An isoleucine on a strand of the target, flanked by loops, anchors the starting interface. The target is a type II toxin-antitoxin system PemK/MazF family toxin from Hyphomicrobiales, and the binder is a three-helix, 64-residue minibinder. All structures and binding outcomes are computed rather than measured.

Target sequence: MVTSNATPNSWDVIIVPFPYSERLAEKRRPALVVSGDKLHQDGFVWIVMITGAGKPPRNGDLIIGDLASTGLPGASMVRTSKLATVEPDRILRRTGNLASGERANVSKAIQDFLAAG

Starting binder: MSEAAKFLLVNLKYQIDSFPKDKRKEVKKIFKKYRKKAKKNLKDEKYQEKAFRKFAKDLAKALQ

In silico complex, binder last:
């Protein structure tokens, strides 16, 4: 049976190299998948970074309320201002997902940062 | 107003429903405590940043 482990699901919490733009990055950081299947089928994934809740807050930060579903070890925030594109082969592992009740707030925060047409 | 104060006074009140129902009562107490501290010291940015760090520690304990 062939699995699609190279293609994440929307709202997965994943571990990626940091800086995620570098092929030889030495650090690993959690991130949240915020893109859907249409983009994933083209081989790209949009992520926003996840940071510890004790870090200084920035506009667009959202505290993760249900940590258990994410697999994260401690209080964390989704930093919607740190959006990036990665390819699936950059994903080192999946730790969980964002609880369904929290997803709309993330989408709204990202939408609020997009330029108006 | 500092980013810490803005987070404590404005952003937090919209996030309570993101927490599991069984933790919301404790989380609300933590939110109220640190909003009150931020309000008392609106012009003291160092105090506000320290309050945010203590808020984060209390929240981490509540979510364990």
């Amino acid at each position: 049976m062939v699995t699609s482990n190279a293609t994440p699901n929307s709202w997965d919490v994943i571990i990626v190299p940091f800086p995620y733009s570098e092929r030889l990055a030495e650090k690993r950081r959690p991130a949240l998948v915020v893109s859907g299947d249409k983009l994933h089928q083209d081989g790209f994934v949009w992520i926003v970074m996840i940071t510890g809740a004790g870090k200084p807050p920035r506009n667009g930060d959202l505290i993760i309320g249900d940590l258990a579903s994410t697999g994260l070890p401690g209080a964390s925030m989704v930093r919607t201002s740190k959006l990036a594109t990665v390819e699936p082969d950059r994903i080192l592992r999946r730790t969980g997902n964002l609880a369904s009740g929290e997803r709309a707030n993330v989408s709204k925060a990202i939408q609020d940062f997009l330029a108006a047409g | 107003m500092s980013e810490a104060a803005k987070f404590l006074l404005v952003n937090l009140k919209y996030q309570i429903d993101s927490f599991p129902k069984d933790k919301r009562k404790e989380v609300k107490k933590i939110f109220k405590k640190y909003r009150k501290k931020a309000k008392k010291n609106l012009k003291d940015e160092k105090y506000q940043e320290k309050a945010f760090r203590k808020f984060a520690k209390d929240l981490a304990k509540a979510l364990q």

Binder Phe7, Phe19, Phe55 and Leu59 surround that isoleucine, target Ile63, and binder Gln15 hydrogen-bonds to its backbone. Each step makes substitutions in the parent sequence, the best binder so far, and is compared with it.

## Step 1: positions 55 and 63

With arginine in place of Phe55 and alanine in place of Leu63, predicted affinity is similar. Binder contacts with target Ile63, Leu67 and Met77 dwindle, while Phe7 gains target Arg58 and Tyr14 gains target Leu62 and Asn105. These changes may offset each other. Neither substitution is kept.

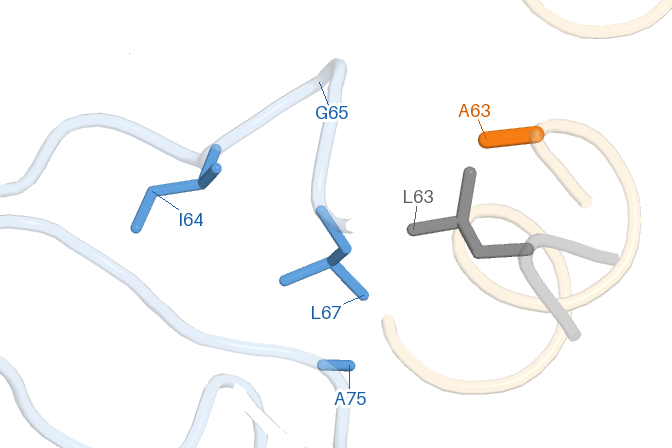
Alanine (orange) in place of binder Leu63 (gray), near target Gly65 and Leu67 (blue). Dashes in these pictures mark polar contacts in a single prediction; the text follows the consensus of the predictions, so the two can differ.

## Step 2: positions 3 and 12

Our model estimates that lysine in place of Glu3, with alanine in place of Leu12, leaves binding about the same. Glu3 only grazes target Pro57 and Asn59, and Leu12 only grazes target Ile63, so there is probably little to lose. The parent sequence stands.

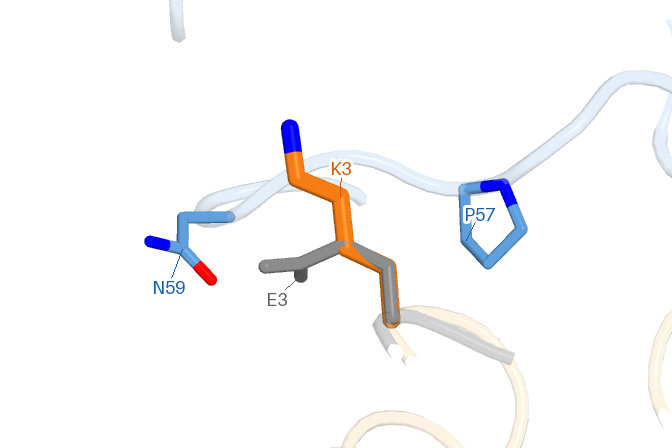
Lysine in place of binder Glu3, near target Pro57 and Asn59.

## Step 3: position 12

Methionine in place of Leu12 is predicted to be neutral for binding and is not kept. The faint contact with target Ile63 disappears, suggesting that this position is peripheral.

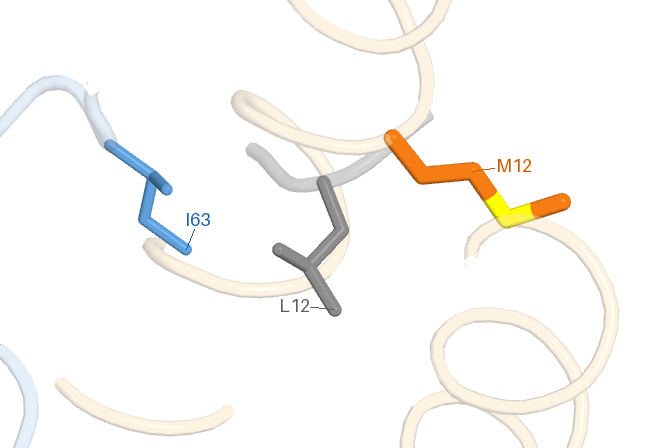
Methionine in place of binder Leu12, near target Ile63.

## Step 4: position 56

Leucine in place of Ala56 roughly matches the parent sequence in predicted binding and is not adopted. The larger helix 3 side chain rests against target Ala53 and Ile63, and binder Tyr14 and Gln15 gain contacts, but binder Leu63 leaves target Leu67.

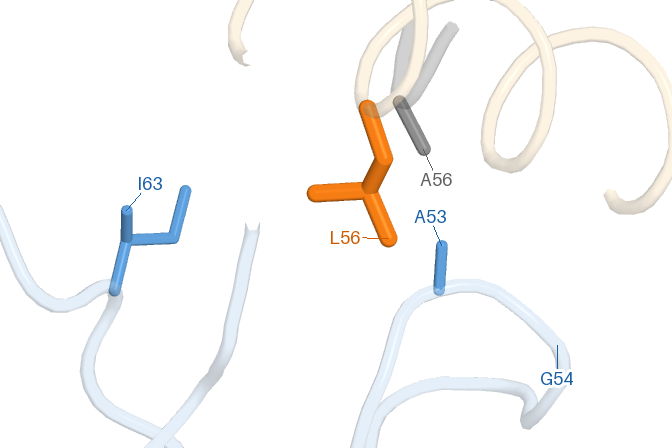
Leucine in place of binder Ala56, near target Ala53, Gly54 and Ile63.

## Step 5: position 19

Tyrosine in place of Phe19 brings a decline in predicted affinity and is discarded. This loop phenylalanine covers target Ile63 and Gly65, where an added hydroxyl may fit poorly. The variant cannot be placed reliably, so that explanation is tentative.

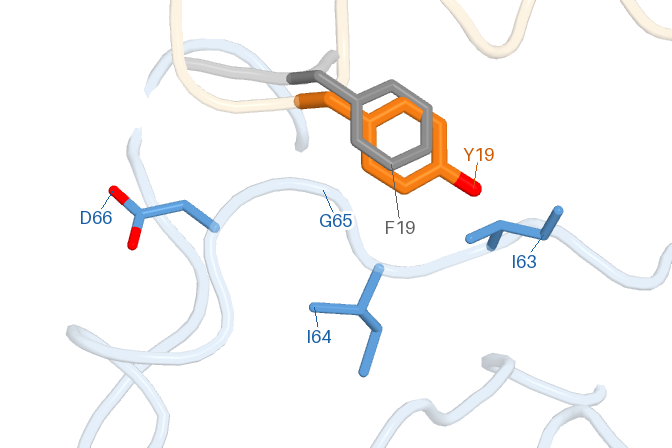
Tyrosine in place of binder Phe19, laid onto the earlier pose near target Ile63 and Gly65.

## Step 6: position 52

Methionine in place of Phe52 greatly improves predicted affinity and enters the parent sequence. Both side chains lie against target Pro57. Binder Leu63 loses target Leu67, but Asn11 on helix 1 now contacts target Ile63 and hydrogen-bonds to the backbone of target Asp61 and Ile63. The slimmer, flexible methionine may let that helix settle against the strand.

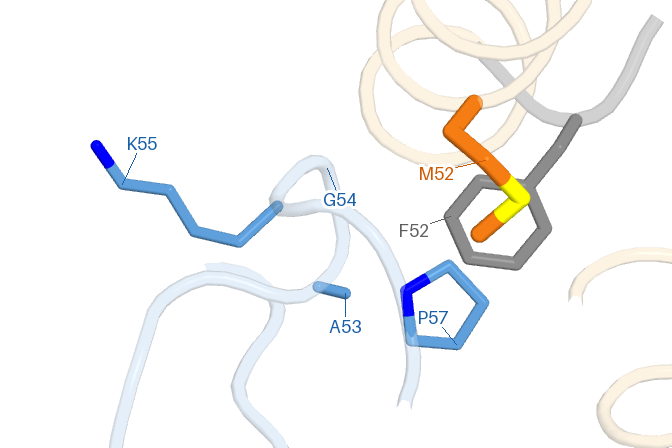
Methionine in place of binder Phe52, near target Gly54 and Pro57.

## Step 7: positions 7 and 15

With tyrosine in place of both Phe7 and Gln15, predicted affinity is much lower, and the pair is dropped. In the parent sequence, Phe7 nestles among target Pro57, Asp61, Ile63 and Met77, while Gln15 hydrogen-bonds to target Asn105 and the Ile63 backbone. Either substitution could be disruptive, and the variant has no dependable pose to examine.

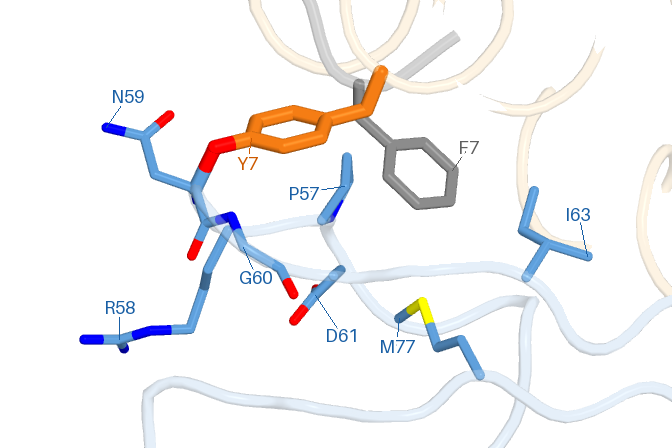
Tyrosine in place of binder Phe7, near target Pro57, Asp61, Ile63 and Met77.

## Step 8: position 11

Our model estimates that leucine in place of Asn11 sharply diminishes binding. Leucine still touches target Ile63 but cannot hydrogen-bond to the strand, and the bonds from binder Tyr14 and Gln15 to target Asn105 also vanish. The amide appears to hold helix 1 in position, and Asn11 stays.

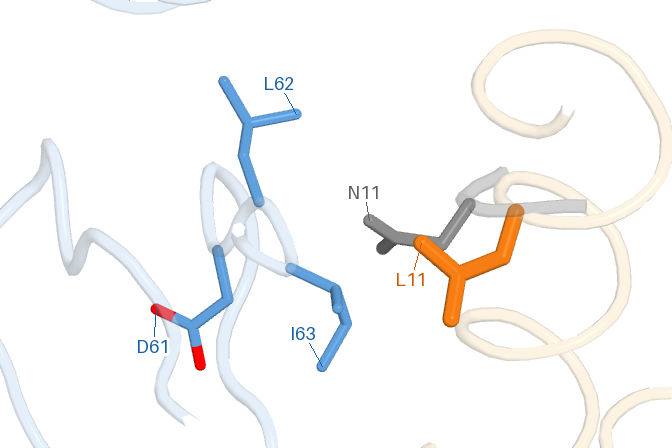
Leucine in place of binder Asn11, near target Asp61, Leu62 and Ile63.

## Step 9: position 56

Applied to the Met52 binder, leucine in place of Ala56 is predicted to be strongly detrimental and is rejected. Alanine now sits against target Ala53, and the variant yields no reliable pose. The same substitution is neutral in step 4, so the fit with Met52 may leave less room here.

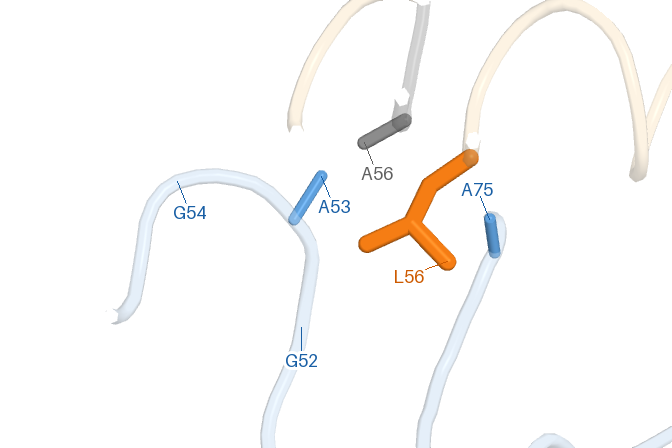
Leucine in place of binder Ala56, near target Ala53, Gly54 and Ala75.

## Step 10: positions 49 and 53

Glutamine in place of Glu49, with leucine in place of Arg53, underperforms the parent sequence in predicted binding. Position 49 loses a faint contact with target Pro56, while leucine lies more firmly on target Gly54. These small changes do not explain the decline. Neither substitution is kept.

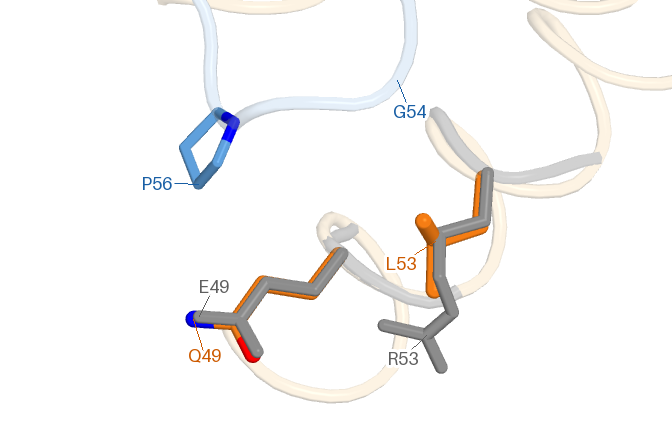
Glutamine in place of binder Glu49 and leucine in place of binder Arg53, near target Gly54 and Pro56.

## Step 11: positions 4 and 53

Lysine in place of Ala4, with methionine in place of Arg53, brings a large decline in predicted affinity and is discarded. The new side chains reach target Pro57 and Gly54, respectively, while binder Leu59 leaves target Ile63. This step and step 10 both remove Arg53, but neither isolates its effect.

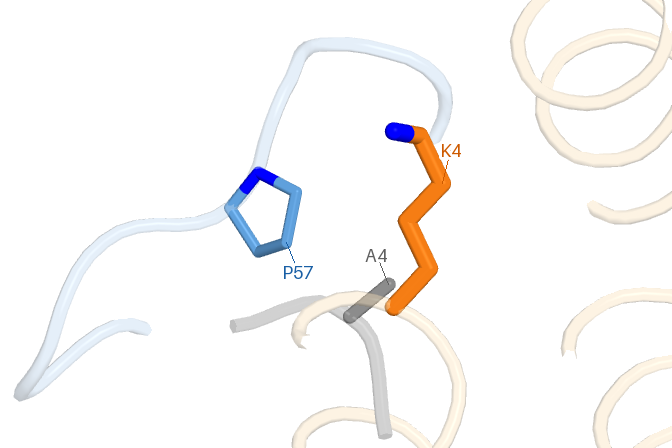
Lysine in place of binder Ala4, near target Pro57.

## Step 12: positions 12 and 52

Glycine in place of Leu12, with tyrosine in place of Met52, compromises predicted affinity and is not kept. Tyrosine hydrogen-bonds to the backbone of target Ala53, but binder Phe7 loses target Asp61 and Met77, and binder Asn11 loses its bond to Asp61. The ring may displace helix 1, although glycine, which makes no steady contact, could also weaken that helix.

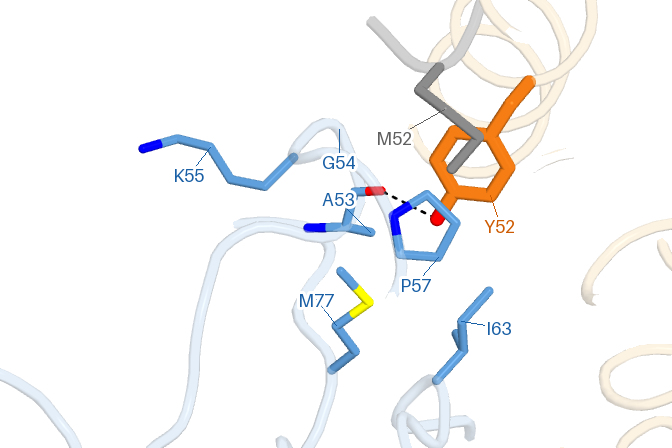
Tyrosine in place of binder Met52, near target Ala53, Gly54 and Pro57.

## Step 13: positions 4 and 56

With threonine in place of Ala4 and glycine in place of Ala56, predicted affinity is higher, and both are carried forward. Threonine, like alanine, only brushes target Pro57. Glycine eases off target Ala53, and binder Met52 gains target Gly54. Helix 3 may sit closer to this loop, but neither substitution is tested alone.

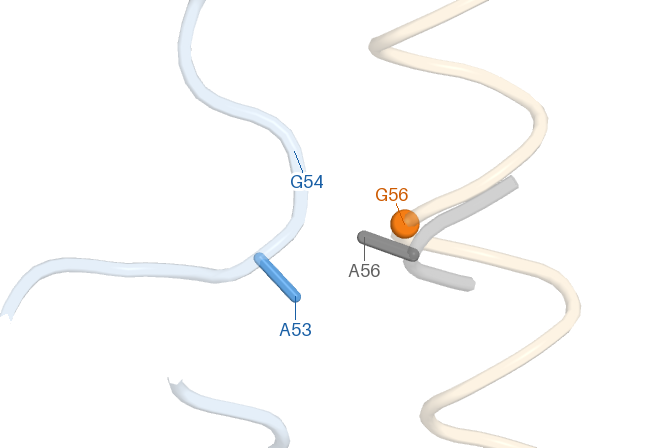
Glycine in place of binder Ala56, near target Ala53 and Gly54.

## Step 14: position 55

Our model estimates that valine in place of Phe55 greatly diminishes binding, so Phe55 stays. Valine no longer reaches target Ile63, the pose shifts, and helix 1 loses hydrogen bonds to target Asp61 and Asn105. Side-chain length may matter, since the long arginine is tolerated in step 1, albeit in a different sequence.

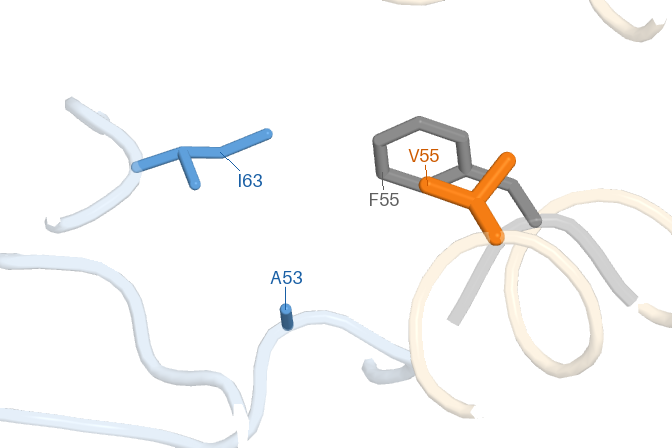
Valine in place of binder Phe55, near target Ala53 and Ile63.

## Step 15: positions 3 and 60

Leucine in place of Glu3, with aspartate in place of Ala60, is predicted to benefit binding, and both join the parent sequence. Leucine turns a glancing contact into packing against target Pro57 and Arg58, which both offer nonpolar carbon. Aspartate adds a hydrogen bond to the backbone of target Ala75. Either or both could account for the gain.

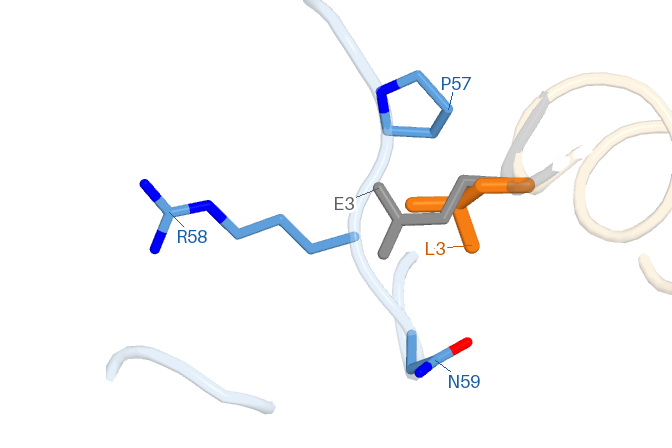
Leucine in place of binder Glu3, near target Pro57, Arg58 and Asn59.

## Step 16: positions 4 and 11

Alanine in place of Thr4, with aspartate in place of Asn11, falls short of the parent sequence in predicted binding and is dropped. Alanine rests on target Pro57, but aspartate loses steady contact with the strand, and the bonds to target Asn105 disappear. Like leucine in step 8, aspartate lacks asparagine's hydrogen-bond donor, making it the likelier cause.

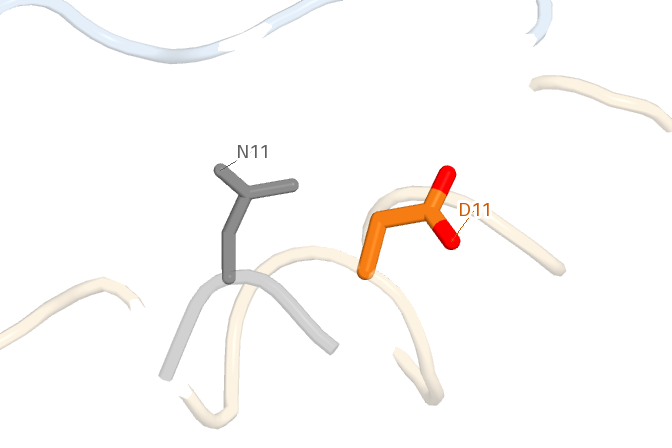
Aspartate in place of binder Asn11, with the old binder laid onto the new pose and no target residue close enough to draw.

## Step 17: positions 3 and 52

Isoleucine in place of Leu3, with tyrosine in place of Met52, brings a steep decline in predicted affinity and is rejected. Isoleucine only skims target Pro57 and Arg58. Tyrosine contacts target Ala53, Gly54, Lys55, Pro57 and Met77, yet binder Phe7 loses Met77 and binder Asn11 loses both backbone bonds. As in step 12, the ring may gain contacts at the expense of helix 1.

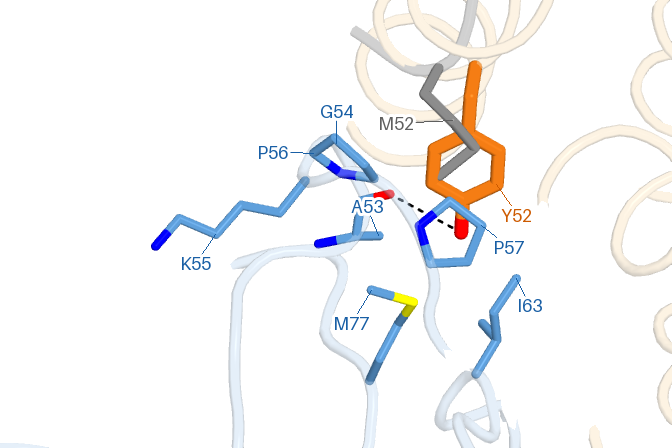
Tyrosine in place of binder Met52, near target Ala53, Lys55, Pro57 and Met77.

## What the predictions favor

The best design comes from step 15 and carries Leu3, Thr4, Met52, Gly56 and Asp60. Its interface is confidently modelled, and its predicted binding far exceeds that of the starting binder.

Final binder: MSLTAKFLLVNLKYQIDSFPKDKRKEVKKIFKKYRKKAKKNLKDEKYQEKAMRKFGKDLDKALQ

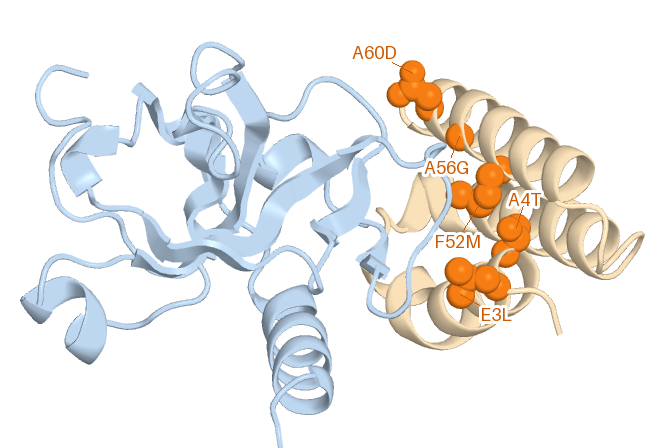
The final complex, with the target pale blue, the binder pale orange and side chains that differ from the start as orange spheres.

The predictions favor a nonpolar cover over target Ile63, supplied by binder Phe7, Phe19, Phe31 and Phe55. Beside it, they favor amides at binder positions 11 and 15 that hydrogen-bond to the strand backbone, with Gln15 also reaching target Asn105.

Against the target loop from Ala53 to Arg58, they favor flexible methionine at binder position 52 and a small residue at 56. Leucine at binder position 3 and aspartate at 60, tested only together, extend the interface to target Arg58 and Ala75.

They disfavor aromatic rings at binder position 52, bulk at 56 alongside Met52, valine at 55, tyrosine at 19 and loss of the amide at 11. Extra contacts do not appear to compensate for pulling helix 1 off the target strand.